# Reshaping a minibinder for a Clostridium acyl carrier-related protein

A phenylalanine sits on a helix of our target, with hydrophobic neighbours around it and charged residues nearby. The target is a peptide maturation system acyl carrier-related protein from Clostridium, and our binder is a 66-residue miniprotein.

Target: MITDLTLKDEKLKKIFCDRFKIESKFWNEDNAKAHLLSSTIGLAPRDLIYLLFDVEKEFDIKIEDKYIVSGEFCSFNNIKNIILEQLNTEEN

Starting binder: SIKARIARIARKVYLFWKKNVLQDGIGAEEYPDINNFFTRKDLKDLFPELSDEEIDAILKEMKKLQ

Modelled complex:
Amino acid sequence: MITDLTLKDEKLKKIFCDRFKIESKFWNEDNAKAHLLSSTIGLAPRDLIYLLFDVEKEFDIKIEDKYIVSGEFCSFNNIKNIILEQLNTEEN
Amino acid sequence: SIKARIARIARKVYLFWKKNVLQDGIGAEEYPDINNFFTRKDLKDLFPELSDEEIDAILKEMKKLQ
């Protein structure tokens, strides 16, 4: 359980590093809660499109449109939770 | 189809941004058109495997969706 969560955490950090050049140590508790579009993180809105598809490819999941509409696809922690929800639904 | 899904997702992010981010911001005309928001270059960068014809179809679909 803990090891599995750590692996998913590292995979998500790798995506941010490869795509946006944000190093892994950046994601402390406060930054992981911060809105990705806020000045704390500074992503542009179109970066969320890149991020969504990168996450889908890396985790082999489909992220439901509702998370975009609701605004839940908005922080490191929220995205990690979305990934976990989609993986559980797919009974991996 | 993957092309229809790509267009749908890009449009939803665009509409979310226009509605929820720009309210606090600028009177900016940064993205008067969805194809200025997520462009041919962006599609090629994200999906290098797509042909120019497939990208054209996605761009058209993005403009058709409300």

Every structure and outcome here is computed, and none has been tested in the laboratory. That phenylalanine is the target's Phe53. All swaps are in the binder, and each mutant is built from, and compared with, the current lead.

## 1. I6F and F16L

In the binder's first helix, Ile6 touches target Phe53, and Phe16 touches target Gly71. With I6F and F16L engineered in, the target is predicted to find the binder a looser partner. Phe6 adds target Ile49, while Leu16 only grazes target Ile68. Perhaps the lost ring outweighs the new one. We keep the starting design.

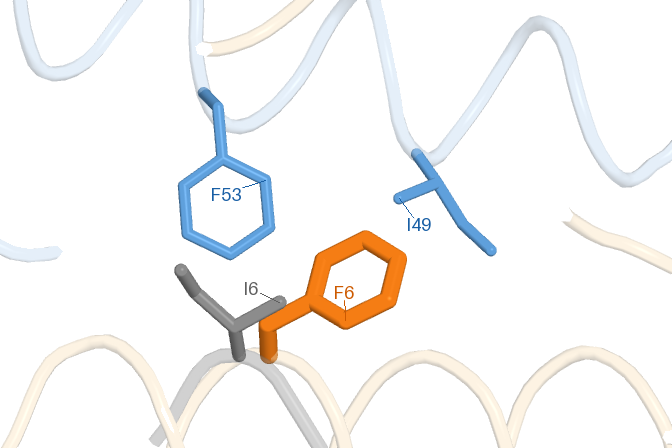
I6F beside target Ile49 and Phe53, with the old side chain gray, the new one orange and target residues blue. The close-ups each come from a single predicted structure, whose polar contacts are dashed; the text counts only contacts that most of the models share.

## 2. R5H and A10W

Binder Arg5 forms a salt bridge with the target's Glu56, touches its Lys62 and hydrogen-bonds to its Ile63 backbone; Ala10 brushes target Ile49. Predicted binding strength for this mutant is far higher, making it the current lead.

Neither new residue keeps a stable contact. Instead the binder shifts, and its Arg8 leaves target Asp65 to inherit Arg5's partners. The new seating probably explains the gain, though we cannot credit either swap alone.

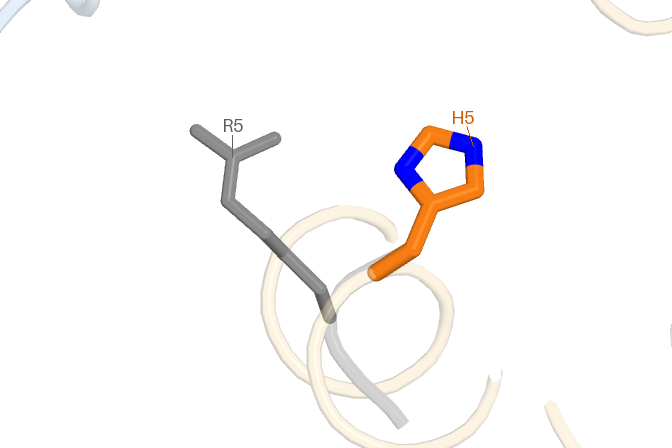
R5H, with the old binder laid onto the new pose and no target residue near enough to draw.

## 3. R8A and L46Q

Binder Arg8 now holds target Glu56. Leu46, in the binder's second helix, lies against target Ile49, Tyr50 and Phe53. Given these swaps, the binder is expected to bind far less strongly. Ala8 loses its grip, and Gln46 trades target Ile49 for hydrogen bonds to Arg19 and Asp54, apparently poor compensation.

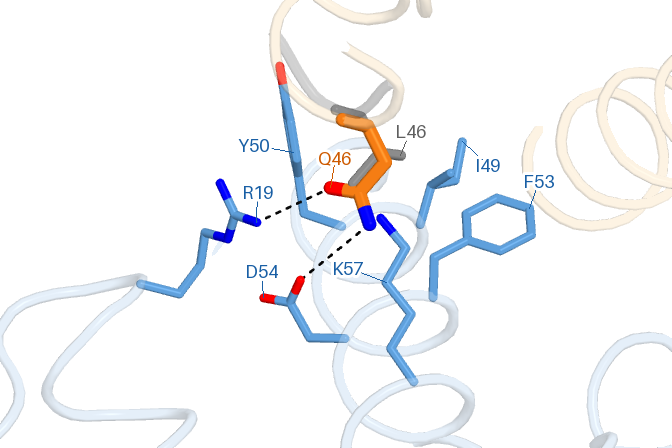
L46Q among target Arg19, Ile49, Tyr50, Phe53, Asp54 and Lys57.

## 4. K12F and L46W

Binder Lys12 runs along the target's Leu52, Phe53 and Ile68, bonding to its Asp65 and Ile63 backbone; Leu46 makes a backbone hydrogen bond to target Lys57. This mutant's modelled affinity sinks far below the current lead's. Both rings keep the hydrophobic contacts but lose those polar links, suggesting that packing alone is insufficient.

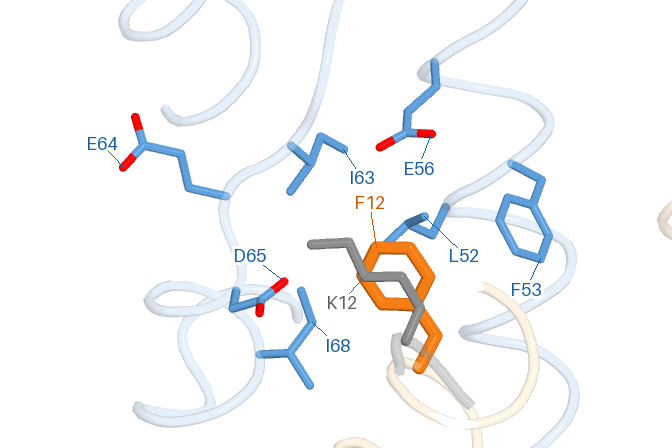
K12F among target Leu52, Phe53, Glu56, Ile63, Glu64, Asp65 and Ile68.

## 5. L15M and F38H

Binder Leu15 meets target Asp65, Ile68 and Val69, while Phe38, in a binder loop, covers target Arg46, Ile49 and Tyr50. The swaps leave the predicted hold much looser. Neither replacement settles against the target, perhaps because methionine is more flexible and histidine more polar.

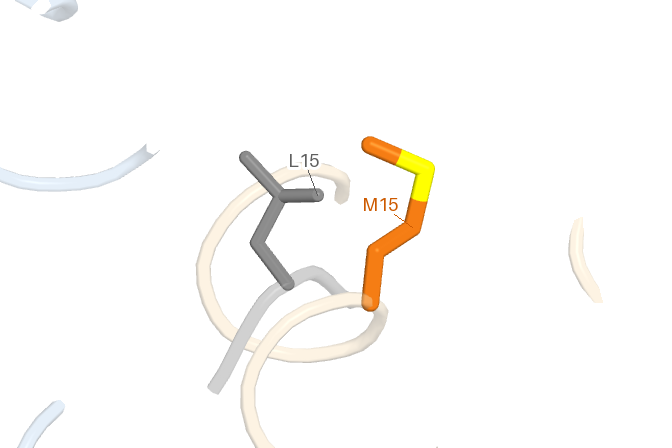
L15M, with the old binder overlaid on the new pose and no target residue within drawing range.

## 6. R8K and F16L

Binder Arg8 pairs with target Glu56, and Phe16 now nestles among target Leu48, Ile49, Leu52, Ile68 and Phe73. The target is expected to find this mutant a far looser partner. The binder moves: Lys8 pairs with target Asp65, and Leu16 retains only target Ile68. Preserving charge and hydrophobicity seems inadequate without the original shapes.

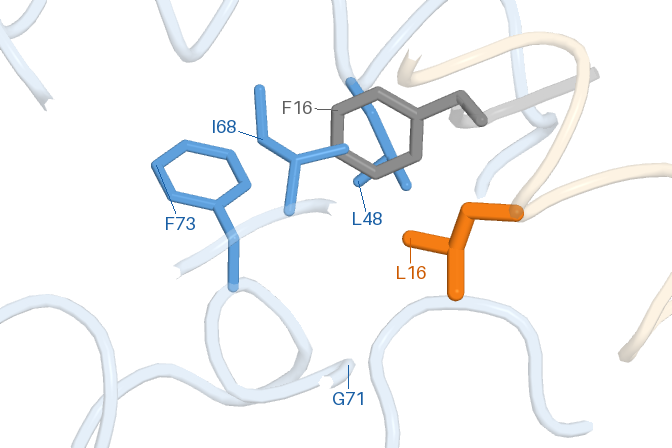
F16L near target Leu48, Ile68, Gly71 and Phe73, with the old binder overlaid on the new pose.

## 7. I9Y and R11H

Binder Ile9 rests on target Phe53, and Arg11 skims target Asp65. Computed binding strength comes out far lower than for the current lead. Tyr9 adds target Ile49 and His11 hydrogen-bonds to target Asp65, though binder Leu46 loses its backbone bond. These contacts don't readily explain so large a drop.

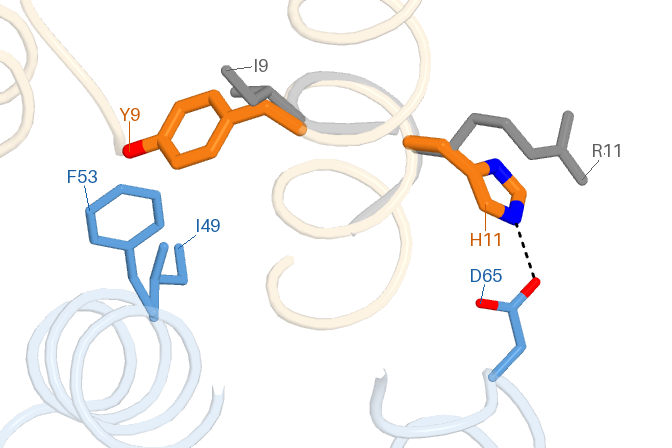
I9Y and R11H with target Ile49, Phe53 and Asp65.

## 8. I9V and I26V

Binder Ile9 touches target Phe53, and the loop residue Ile26 touches target Pro45. With both trimmed to valine, the binder is predicted to bind much less strongly. Val9 keeps its partner and adds target Leu52, but Val26 merely brushes target Leu37. Losing the proline contact may contribute.

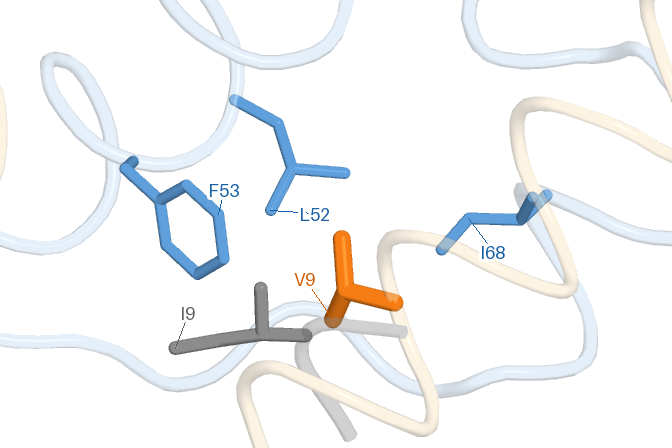
I9V near target Leu52, Phe53 and Ile68, with the old binder overlaid on the new pose.

## 9. D42Y and D45T

Binder Asp42 forms a salt bridge with target Arg46 and hydrogen-bonds to target Tyr50, which binder Asp45 just reaches. This mutant's predicted affinity falls far below the current lead's. Tyr42 touches both partners without those bonds, and Thr45 grazes target Arg19. The target's Arg46 probably prefers a negative neighbour.

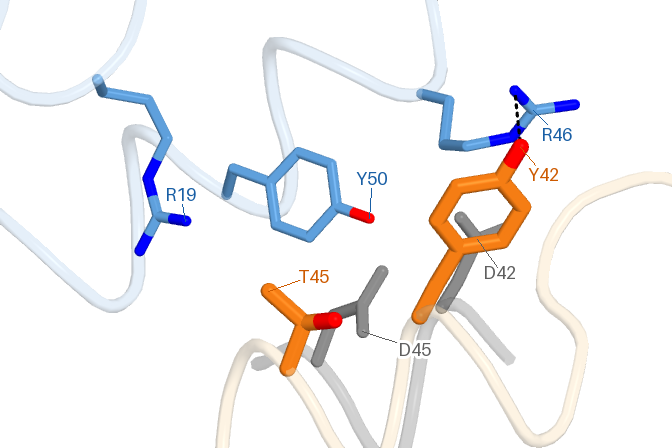
D42Y and D45T with target Arg19, Arg46 and Tyr50.

## 10. K12A and F16W

Binder Lys12 pairs with target Asp65, and Phe16 occupies the hydrophobic patch that includes target Leu52. These swaps leave the modelled hold far looser. Ala12 keeps only target Phe53; Trp16 hydrogen-bonds to the target's Pro45 backbone but loses its Leu52. Removing lysine's reach and charge plausibly hurts, though tryptophan may too.

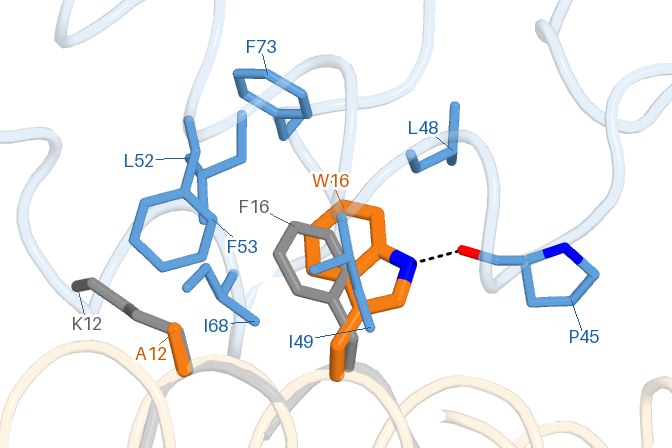
F16W and K12A among target Pro45, Leu48, Ile49, Leu52, Phe53, Ile68 and Phe73.

## 11. F37Q and L46E

Binder Phe37 lies over target Pro45, Arg46 and Ile49, and Leu46 over target Ile49, Tyr50 and Phe53. With these swaps, the target is predicted to find a much looser partner. No reliable pose emerges, so we can only suspect that polar side chains suit this largely oily surface poorly.

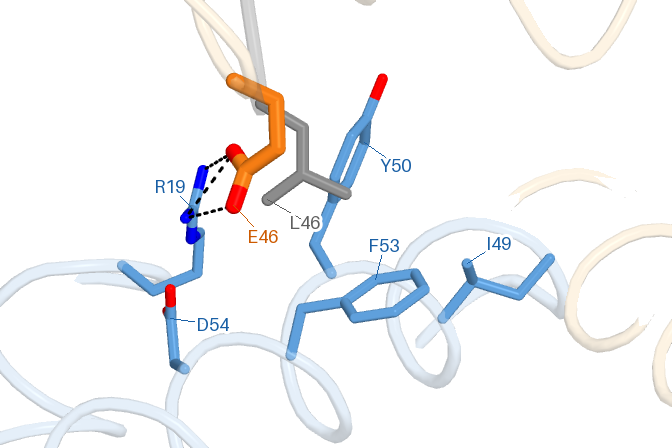
L46E with target Arg19, Ile49, Tyr50, Phe53 and Asp54.

## 12. L15K and L46M

Binder Leu15 leans on target Ile68 and Val69, and Leu46 on target Tyr50 and Phe53. Expected binding strength is far lower than for the current lead. The binder's placement is again uncertain. A charge at position 15 may be costly beside those hydrophobic residues, despite target Asp65 nearby.

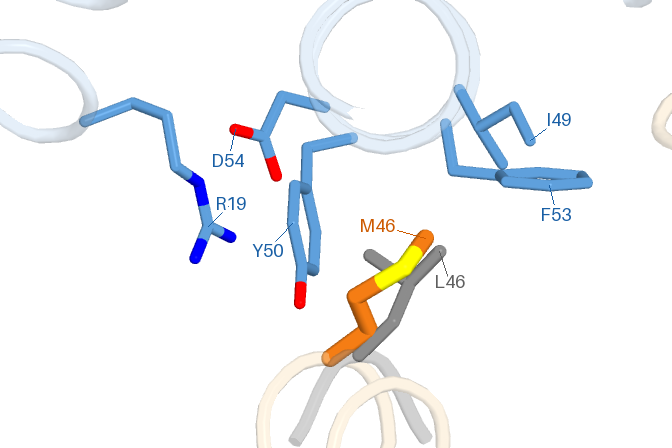
L46M with target Arg19, Ile49, Tyr50, Phe53 and Asp54.

## 13. R8W and L46K

Binder Arg8 bonds to the target's Glu56 and Ile63 backbone, while Leu46 reaches its Ile49. So altered, the binder is predicted to bind far less strongly. Trp8 touches target Phe53 and hydrogen-bonds to Glu56, without a salt bridge. Lys46 pairs with target Asp54 but leaves Ile49 and approaches the positive Arg19. Lost attraction and new repulsion may both matter.

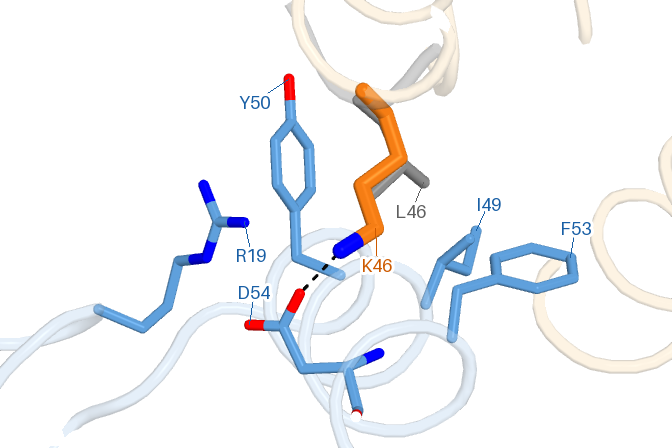
L46K with target Arg19, Ile49, Tyr50, Phe53 and Asp54.

## 14. F16W and N36E

Binder Phe16 spans the patch from target Leu48 to Phe73; Asn36 has no lasting target contact. This mutant's computed affinity drops far below the current lead's. Trp16 keeps the same partners and Glu36 finds none, but binder Leu15 loses target Ile68 and Val69, and binder Lys19 loses target Gly71. The larger ring may push its neighbours away.

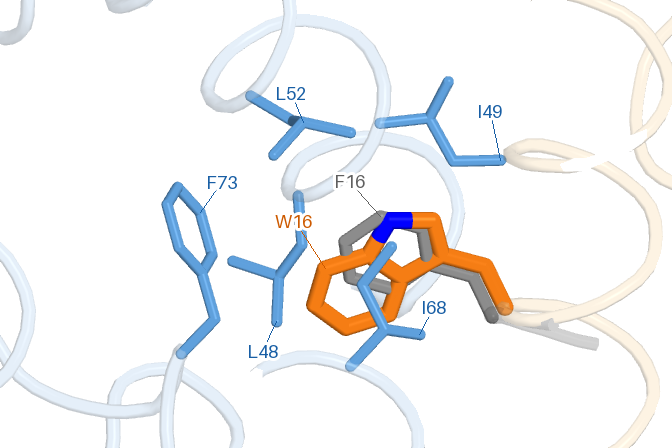
F16W among target Leu48, Ile49, Leu52, Ile68 and Phe73.

## 15. I9V and F38L

Binder Ile9 meets target Phe53, and Phe38 spans target Arg46, Ile49 and Tyr50. The swaps leave the predicted hold much looser. Val9 keeps its contact, whereas Leu38 reaches only target Ile49. A broad ring probably covers this stretch better, although neither swap is tested alone.

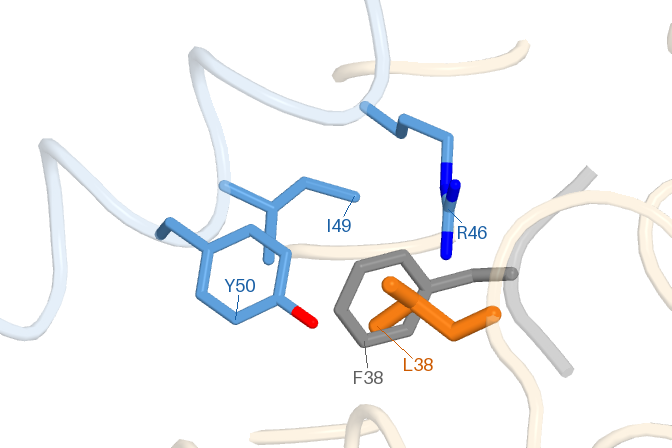
F38L with target Arg46, Ile49 and Tyr50.

## 16. R8Y and K12F

Binder Arg8 and Lys12 pair with target Glu56 and Asp65, and both bond to the target's Ile63 backbone. The target is expected to find this mutant a far looser partner. Both rings lie against target Phe53, and Tyr8 hydrogen-bonds to target Glu56, but the salt bridges and backbone bonds vanish. This acidic edge seems to want positive charge.

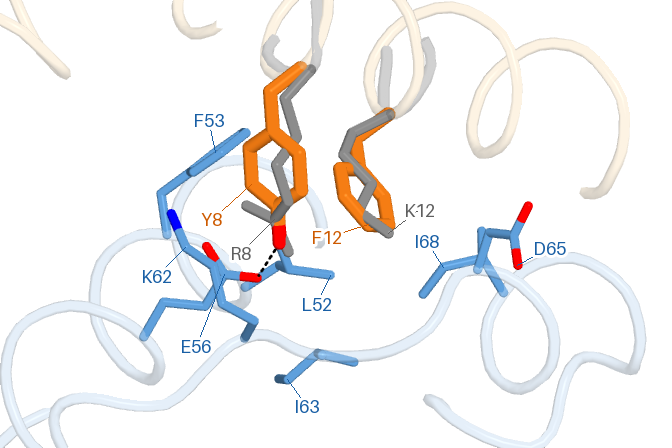
K12F and R8Y among target Leu52, Phe53, Glu56, Lys62, Ile63, Asp65 and Ile68.

## 17. W10A and N20S

Binder Trp10 has no stable target partner, and Asn20 touches target Pro45. Predicted binding strength is higher than for the current lead, so both swaps stay. Ala10 likewise has no steady partner, Ser20 keeps the proline, and binder Asp42 gains a backbone hydrogen bond to target Tyr50. A subtle reseating may help, but the contacts leave the cause open.

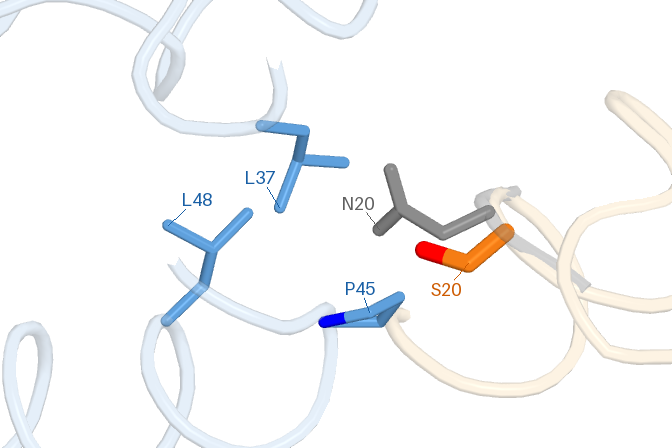
N20S with target Leu37, Pro45 and Leu48.

## What this target wants

Mutant 17 is our best design, predicted to bind far better than the start while differing only by R5H and N20S.

Final binder: SIKAHIARIARKVYLFWKKSVLQDGIGAEEYPDINNFFTRKDLKDLFPELSDEEIDAILKEMKKLQ

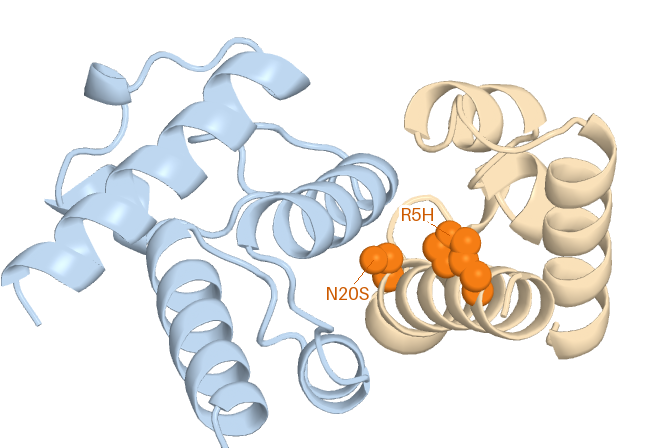
The final complex, with the target pale blue, the binder pale orange and side chains changed from the start as orange spheres.

The predictions favor a first helix seated so that binder Arg8 and Lys12 reach the target's Glu56, Asp65 and Ile63 backbone. That seating appears with histidine at position 5 and persists without tryptophan at 10.

They also favor closely fitted hydrophobic side chains on the binder: Ile9 and Leu46 against target Phe53, Leu15 against target Ile68 and Val69, and Phe16 in the patch around target Leu52. The binder's Ile26, Phe37 and Phe38 cover the target from Pro45 to Tyr50, while its acidic Asp42 engages target Arg46 and Tyr50.

Because the swaps come in pairs, each preference is an inference. Still, the predictions argue against neutralizing those charges, putting polar groups on the hydrophobic face, or resizing the phenylalanine at 16, even when the replacement offers a new contact.